Engineer: The target is a HEAT repeat domain-containing protein from Enterobacter, possibly just one domain: MEILMEHDVVTRLIELTRKSDNRIAVSAIYALGEGAPTTREVIARLLELTNKADPELAAASASALGRIFRRR

The starting antibody Fv is: VH: QVQLQESGPGLVAPSQSLSITCTVSGFSLTYYDVNWVRQPPGKGLEWLGMIFARGSTYYNSALKSRLSISKDNSKSQVFLKMNSLHTDDTARYYCAREDRMALDYWGQGTTLTVSS VL: DIVLTQSPASLSASVGETVTITCRASGNVGITLAWYQQKQGKSPQLLVYSTSFLDDGVPSRFSGSGSGTQYSLKINSLQPEDFGSYYCQHATYNTSTFGGGTKLEIK

Predicted complex (target, then binder):
């Protein structure tokens, strides 16, 4: 049985994706891709980030979505 | 395996309230969102609302004033309550698990008839 | 809110034919569009999620495609068990919307 992140951890990581320091935001995005449940909250936030003008956040979010969809 | 099963009153009078319970097994309500959908006889699917894994709820804006969704994670149950029933609320009511923004498992549905 | 318009509302086709059902969105839906099959008297079943990914166990004769506001479900080599109703569905962070449905009858 794989263990997924608790909802409090997921909520905090989503908050961190909103930080202006890209080092923090990108790290949170990758963490969501590695272990977050595949809930609407997670997917919708990552999709929103792919539409941002900041290419660093968009690229990280596309990578995180790819990881989530591979985790079948 | 993943299962959802709805249980409700079947027949209810107008102006009364509906309570339907969705009992789930094979997955944890702490990791999956659950949606409620209804289907009037001979008609299409209508989304009613949902409850997130973390407990937040969202509703169809046209029905929001009459709907309440809640859950008990420890009992693996999700609850739908609808007030002020009309005959137009006659439908089959489904709960469904969401994964990756799609409804991958559905209950069998329970029929509600609103009639005097 | 996004409105999903399915066409045709109904169609009849013979076994072995290829059919296409369309779903037009009032705004861009991205990768969140799903397709469901509902056989008479049964619950809906997921066919396609994220526009083009088949759910487990769905025959490869089904395929989803589209982008922007135009989406399609294609059924190649129609089989008798494929008759029923088909619904597209879009979700945002806090809403979901179904199309009006397409009824497929087998001649």
């Amino acid at each position: 049985m794989e263990i997924l992140m608790e909802h409090d951890v997921v909520t905090r990581l989503i908050e961190l994706t909103r930080k202006s320091d890209n080092r923090i935001a990108v790290s949170a995005i990758y963490a969501l891709g590695e272990g977050a449940p595949t809930t609407r909250e997670v997917i919708a936030r990552l999709l929103e980030l792919t539409n941002k003008a900041d290419p660093e956040l968009a690229a990280a979010s596309a990578s995180a979505l790819g990881r989530i969809f591979r985790r079948r | 395996q993943v299962q959802l099963q709805e249980s409700g009153p079947g027949l209810v009078a107008p102006s009364q309230s509906l309570s339907i319970t969705c009992t789930v097994s094979g997955f944890s309500l702490t990791y999956y969102d659950v949606n409620w959908v209804r289907q009037p006889p001979g008609k299409g699917l209508e989304w009613l609302g949902m409850i997130f894994a973390r407990g937040s709820t969202y509703y169809n804006s046209a029905l929001k004033s009459r709907l309440s969704i809640s859950k008990d994670n420890s009992k693996s149950q999700v609850f739908l309550k609808m007030n002020s029933l009309h005959t137009d609320d006659t439908a089959r009511y489904y709960c469904a698990r969401e994964d990756r923004m799609a409804l991958d498992y559905w209950g069998q549905g329970t029929t509600l008839t609103v009639s005097s | 809110d996004i409105v999903l318009t399915q066409s045709p509302a109904s169609l009849s086709a013979s076994v072995g034919e290829t059919v296409t059902i369309t779903c037009r969105a009032s705004g861009n839906v991205g990768i969140t569009l799903a397709w469901y099959q509902q056989k008479q008297g049964k619950s809906p079943q997921l066919l396609v999620y994220s526009t083009s990914f088949l759910d487990d166990g769905v025959p490869s004769r089904f395929s989803g495609s589209g982008s922007g506001t135009q989406y399609s479900l294609k059924i190649n080599s129609l089989q008798p068990e494929d008759f029923g109703s088909y619904y597209c569905q879009h979700a945002t962070y806090n809403t979901s919307t179904f199309g009006g449905g397409t009824k497929l009858e087998i001649k």

Where does it sit?

Analyst: On a helical face around R40 and the neighbouring P37–T39 loop. Unprefixed residues are the target's, H: and L: mark the antibody's heavy and light chains, and numbering is sequential along each. R40 forms a salt bridge with H:E98 and hydrogen bonds with CDR-L3. Nearby, the heavy chain meets E41 and the light chain touches L47 and F69. All structures here are modelled, so every binding effect is a prediction, not a measurement.

Engineer: Does L:T32L+L:S96A bind less well than the starting design?

Analyst: Yes, it is predicted to bind less well. Leucine in CDR-L1 reaches L47, which threonine only grazed, but alanine in CDR-L3 cannot keep serine's hydrogen bond to R40. H:N35 gains a bond to R40, while H:F52 loses contact with R40 and L:S50 with F69. These losses may outweigh the gains. The start remains the working design.

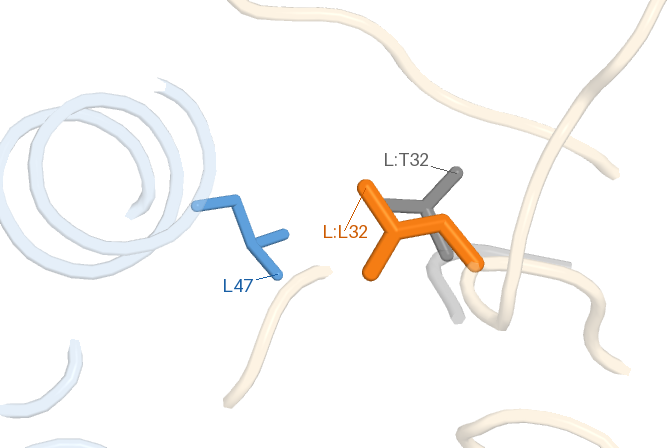
L:T32L beside target L47, with the old side chain gray, the new one orange and the target blue. These views use one predicted model apiece and draw its polar contacts as dashes; only those that persist from model to model count as bonds in the text.

Engineer: Classify H:D33T as affinity-enhancing, affinity-reducing or neutral.

Analyst: Strongly affinity-reducing in the prediction, so it is dropped. The CDR-H1 aspartate rests against T39 and hydrogen-bonds to the R40 backbone; with threonine, no reliable pose emerges. A branched, neutral side chain probably cannot replace the carboxylate as an acceptor.

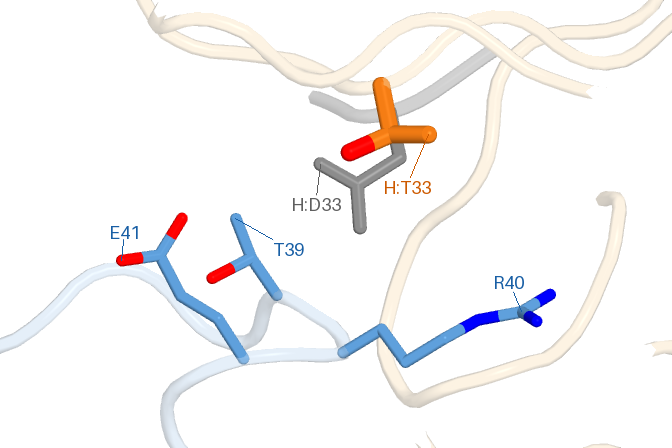
H:D33T with target T39, R40 and E41.

Engineer: How does H:D33S+H:F52G+L:S50R affect the bound state?

Analyst: The modelled complex is greatly destabilised, with no dependable arrangement, and the variant is discarded. It removes the same carboxylate, strips the CDR-H2 ring from R40 and E41, and puts a long cation where serine met F69. Any of these could contribute.

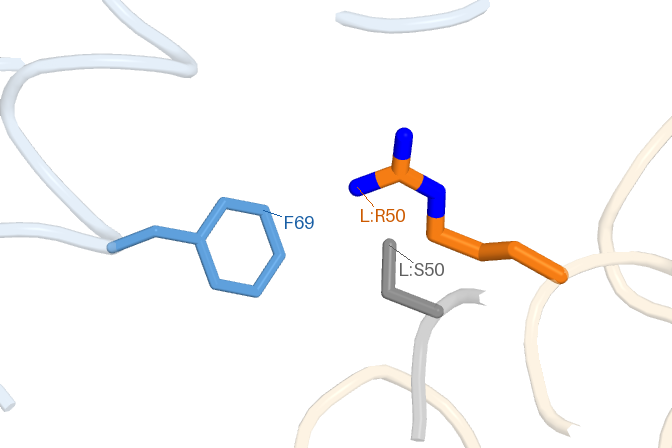
L:S50R beside target F69.

Engineer: What does H:N35S+H:D99E+L:S96G do to binding?

Analyst: It sharply weakens predicted binding and is set aside. H:N35 only brushed R40, but H:D99 in CDR-H3 hydrogen-bonded to T38, and L:S96 to R40. Glutamate keeps the charge with a longer reach, and glycine has no hydroxyl. Disturbed polar geometry is plausible, though the pose is too uncertain to show it.

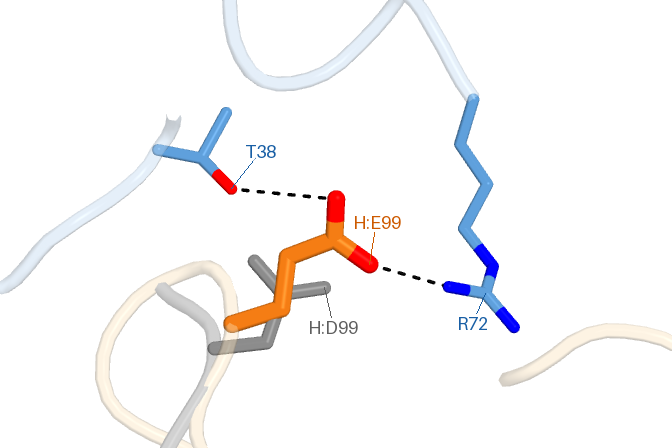
H:D99E with target T38 and R72.

Engineer: Does H:M50Q+H:A53S+H:D99T bind less well than the working design?

Analyst: Yes, far less well by prediction, so it is not kept. Glutamine replaces the CDR-H2 methionine lying against R40, serine adds polarity at the edge of T39, and threonine replaces T38's aspartate partner. The model settles on no convincing placement, and the effects cannot be separated.

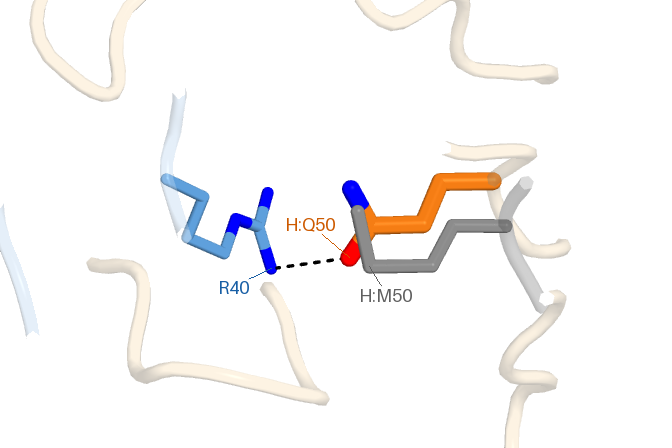
H:M50Q beside target R40.

Engineer: How would you classify L:T92S?

Analyst: Neutral for predicted affinity. This CDR-L3 residue hydrogen-bonds to R40 through its backbone, which serine does too, so the methyl seems dispensable. A salt bridge appears between H:D104 and R72 without a clear benefit. The working design keeps threonine.

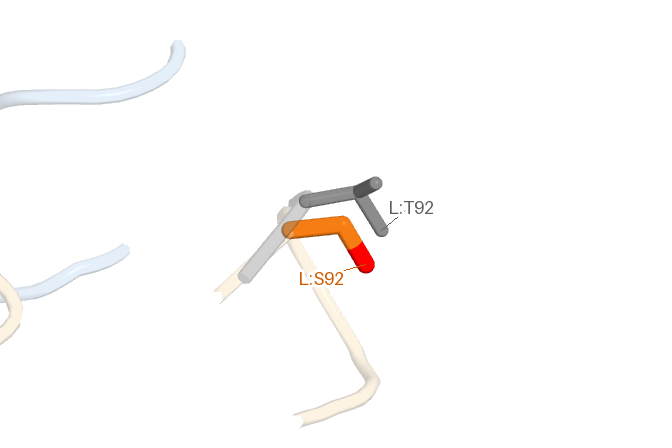
L:T92S, with no target residue close enough to be drawn.

Engineer: What is the impact of H:D99L+L:S96E on the bound state?

Analyst: It is predicted to be severely destabilised, and neither mutation stays. Leucine cannot make aspartate's hydrogen bond to T38. Glutamate might seem a good match for R40, but it needs more room than serine and could repel H:E98. Without a trustworthy pose, these remain inferences.

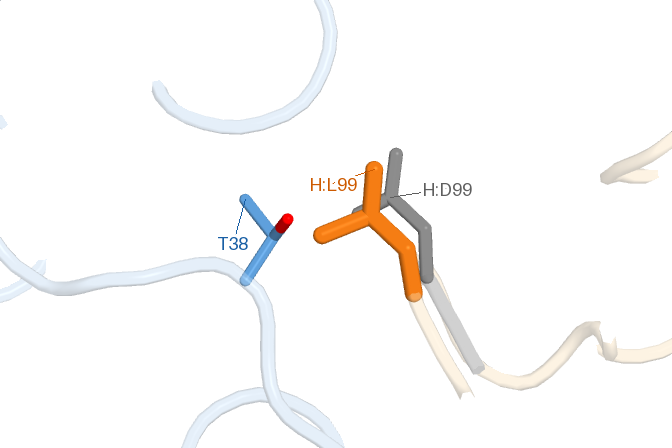
H:D99L beside target T38.

Engineer: What does H:E98P do to binding?

Analyst: It greatly weakens computed binding and is dropped. The glutamate lies along R40 and pairs with its charge. Proline removes that salt bridge and constrains the CDR-H3 backbone, and either could explain why no credible complex forms.

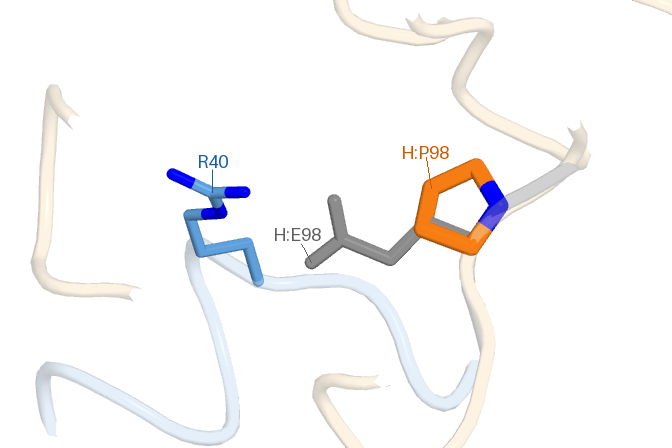
H:E98P laid onto the earlier design's pose, beside target R40.

Engineer: Does H:Y31F+L:G30D bind less well than the working design?

Analyst: No, it is predicted to bind better and becomes the working design. Phenylalanine in CDR-H1 covers the nonpolar L4 and P37 as tyrosine did, so the hydroxyl appears unnecessary. Neither glycine nor aspartate at L:30 holds a steady target contact. H:N35 gains a hydrogen bond to R40, but the contacts do not reveal which mutation helps.

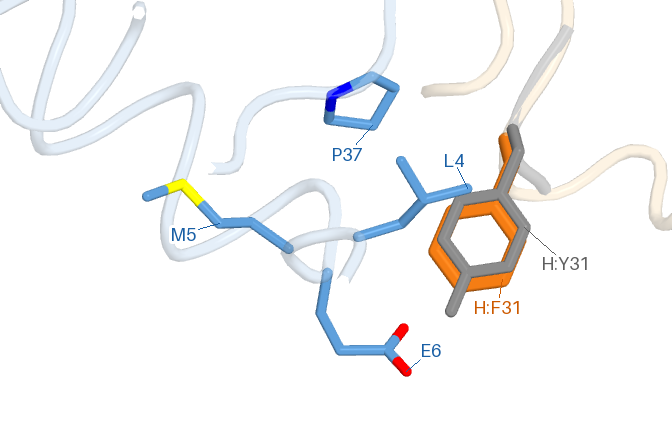
H:Y31F with target L4, M5, E6 and P37.

Engineer: Classify H:F31G+L:Y49R+L:S50T.

Analyst: About neutral in the model, so the working design stands. Glycine gives up the packing on L4 and P37, and arginine at framework position L:49 largely loses tyrosine's contact with F69. Threonine still touches F69. Hydrogen bonds from H:N35 to R40 and H:R100 to the I68 backbone also go. Compensation may come from H:T30 bonding to H7, H:M101 reaching A44, and H:R100 parting from the like-charged R72.

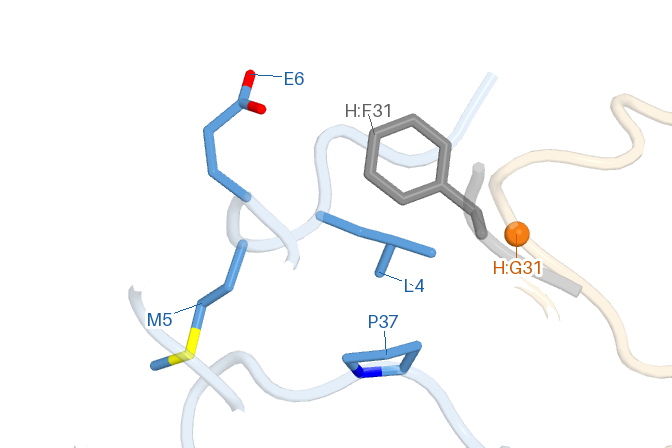
H:F31G with target L4, M5, E6 and P37.

Engineer: How would you characterise the bound state with H:M50F+L:S50D?

Analyst: Heavily destabilised in the prediction, so the variant is discarded. The new residues still touch R40 and F69, respectively. However, H:D33 loses its bond to the R40 backbone, and H:R100 trades its bond to the I68 backbone for one to R71. A rigid ring may fit worse than flexible methionine, and a carboxylate may be ill-suited to nonpolar F69.

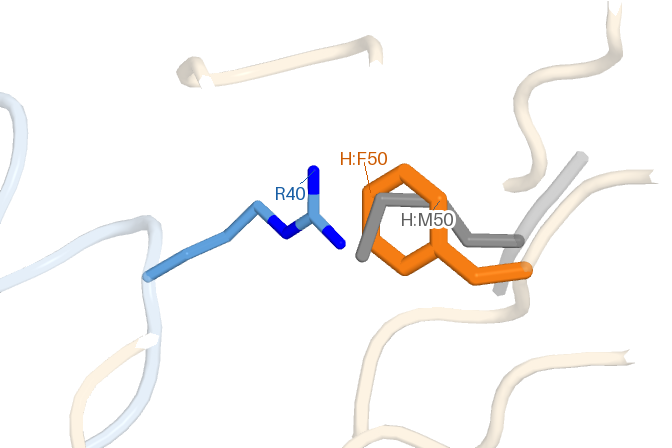
H:M50F beside target R40.

Engineer: What does L:I31L+L:A91Y do to binding?

Analyst: It weakens predicted binding and is not carried forward. Isoleucine in CDR-L1 spans L47 and F69, whereas leucine keeps only L47. Tyrosine presses against R40, which alanine scarcely reached, and H:M101 gains A44, but L:S96 loses its hydrogen bond to R40. The added bulk may crowd the arginine's polar partners.

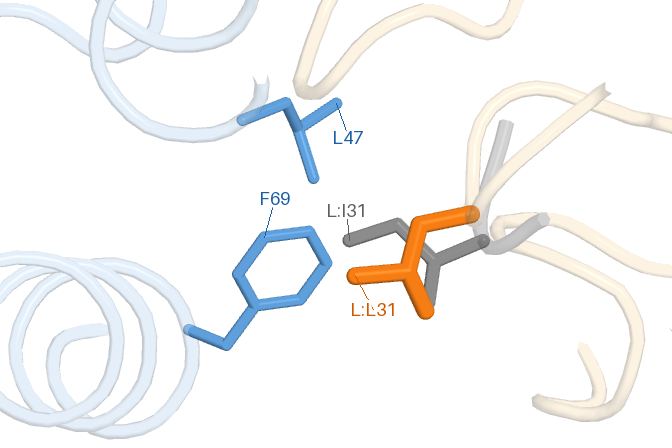
L:I31L with target L47 and F69.

Engineer: Does H:F52W bind less well than the working design?

Analyst: No, the model has it binding better, and tryptophan joins the working design. Phenylalanine lay against R40 and E41; tryptophan keeps only E41. H:N35's bond to R40 disappears, as does L:Y93's packing on E41 and A44. The broader ring may cover E41 better, but the contacts alone do not explain the gain.

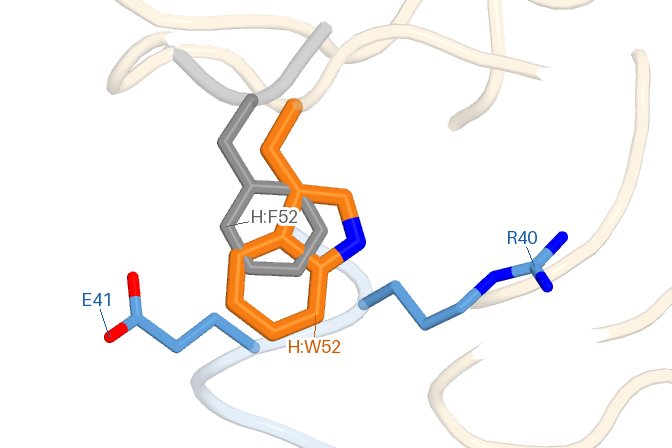
H:F52W with target R40 and E41.

Engineer: How would you classify L:S50R alone?

Analyst: Affinity-reducing, as predicted, so serine stays. Both side chains touch F69 from CDR-L2, and no lost contact accounts for the decline. Arginine's size, or its charge in a region that already holds H:R100 and target R72, may be responsible.

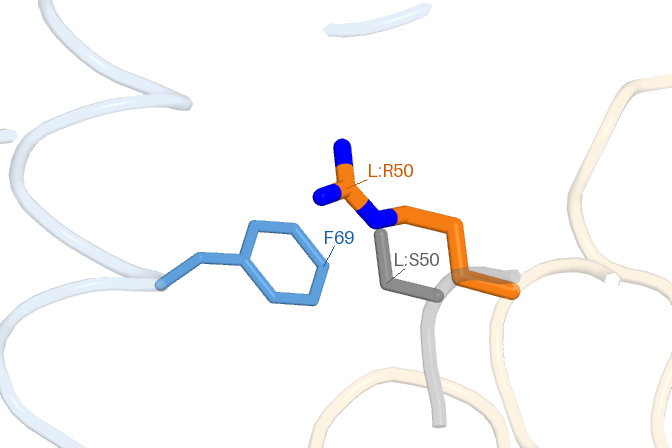
L:S50R beside target F69.

Engineer: What is the impact of H:R54S on the bound state?

Analyst: The modelled bound state is essentially unaltered. Serine in CDR-H2 keeps arginine's contact with H7 and replaces the E41 salt bridge with a hydrogen bond. A polar partner seems sufficient here, though the working design retains arginine.

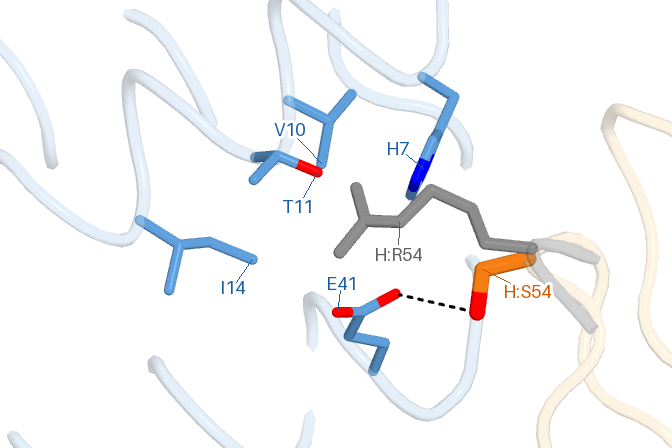
H:R54S with target H7, V10, T11, I14 and E41.

Engineer: What does L:Y93R+L:N94D+L:S96T do to binding?

Analyst: It strengthens predicted binding, and all three CDR-L3 mutations are kept. Arginine lies against A44, which tyrosine by now only skims. Aspartate, like asparagine, hardly touches R40, while threonine preserves serine's hydrogen bond to it. H:R100 also gains packing on I68. A snugger fit is plausible, but no single mutation can take the credit.

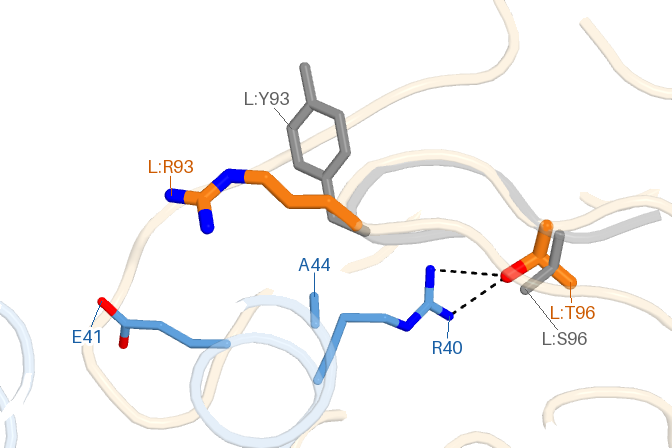
L:Y93R+L:S96T with target R40, E41 and A44.

Engineer: Which design is best overall?

Analyst: The one carrying H:Y31F+H:F52W+L:G30D+L:Y93R+L:N94D+L:S96T. It is predicted to bind far better than the start, with a confidently modelled interface.

Its sequence is: VH: QVQLQESGPGLVAPSQSLSITCTVSGFSLTFYDVNWVRQPPGKGLEWLGMIWARGSTYYNSALKSRLSISKDNSKSQVFLKMNSLHTDDTARYYCAREDRMALDYWGQGTTLTVSS VL: DIVLTQSPASLSASVGETVTITCRASGNVDITLAWYQQKQGKSPQLLVYSTSFLDDGVPSRFSGSGSGTQYSLKINSLQPEDFGSYYCQHATRDTTTFGGGTKLEIK

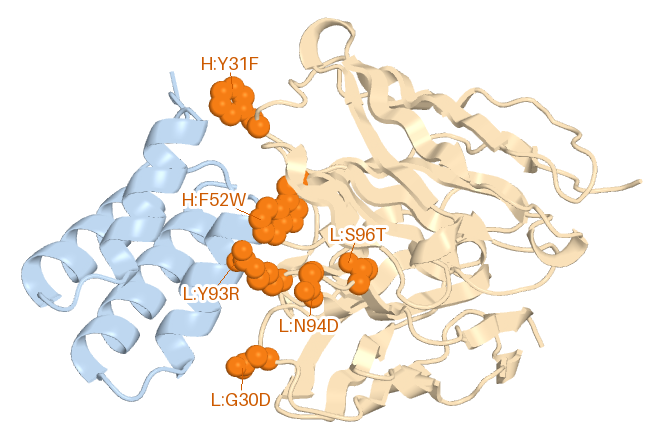
The final complex, with the target pale blue, the binder pale orange and side chains that differ from the start as orange spheres.

Engineer: So what does this target want from a binder?

Analyst: The predictions favor a close polar fit around R40: glutamate at H:98 for its charge, aspartate at H:33 for its backbone, and hydrogen bonds from the L:92 and L:95 backbones and a small hydroxyl side chain at L:96. H:M50 and H:M101 supply flexible packing. H:D99 and H:R100 hold T38, and in the final model H:D99, H:D104 and L:D55 pair with R72.

Beside E41, they favor tryptophan at H:52 and either arginine or serine at H:54. L:I31 covers the nonpolar L47 and F69, with a small neutral residue at L:50. The rings at H:31 and L:49 appear more negotiable.

Avoid threonine at H:33, proline at H:98 and arginine at L:50, each predicted to hurt on its own. Replacing H:M50 or H:D99, adding bulk at L:91 and removing the L:96 hydroxyl also look risky, though that evidence comes only from combined mutations.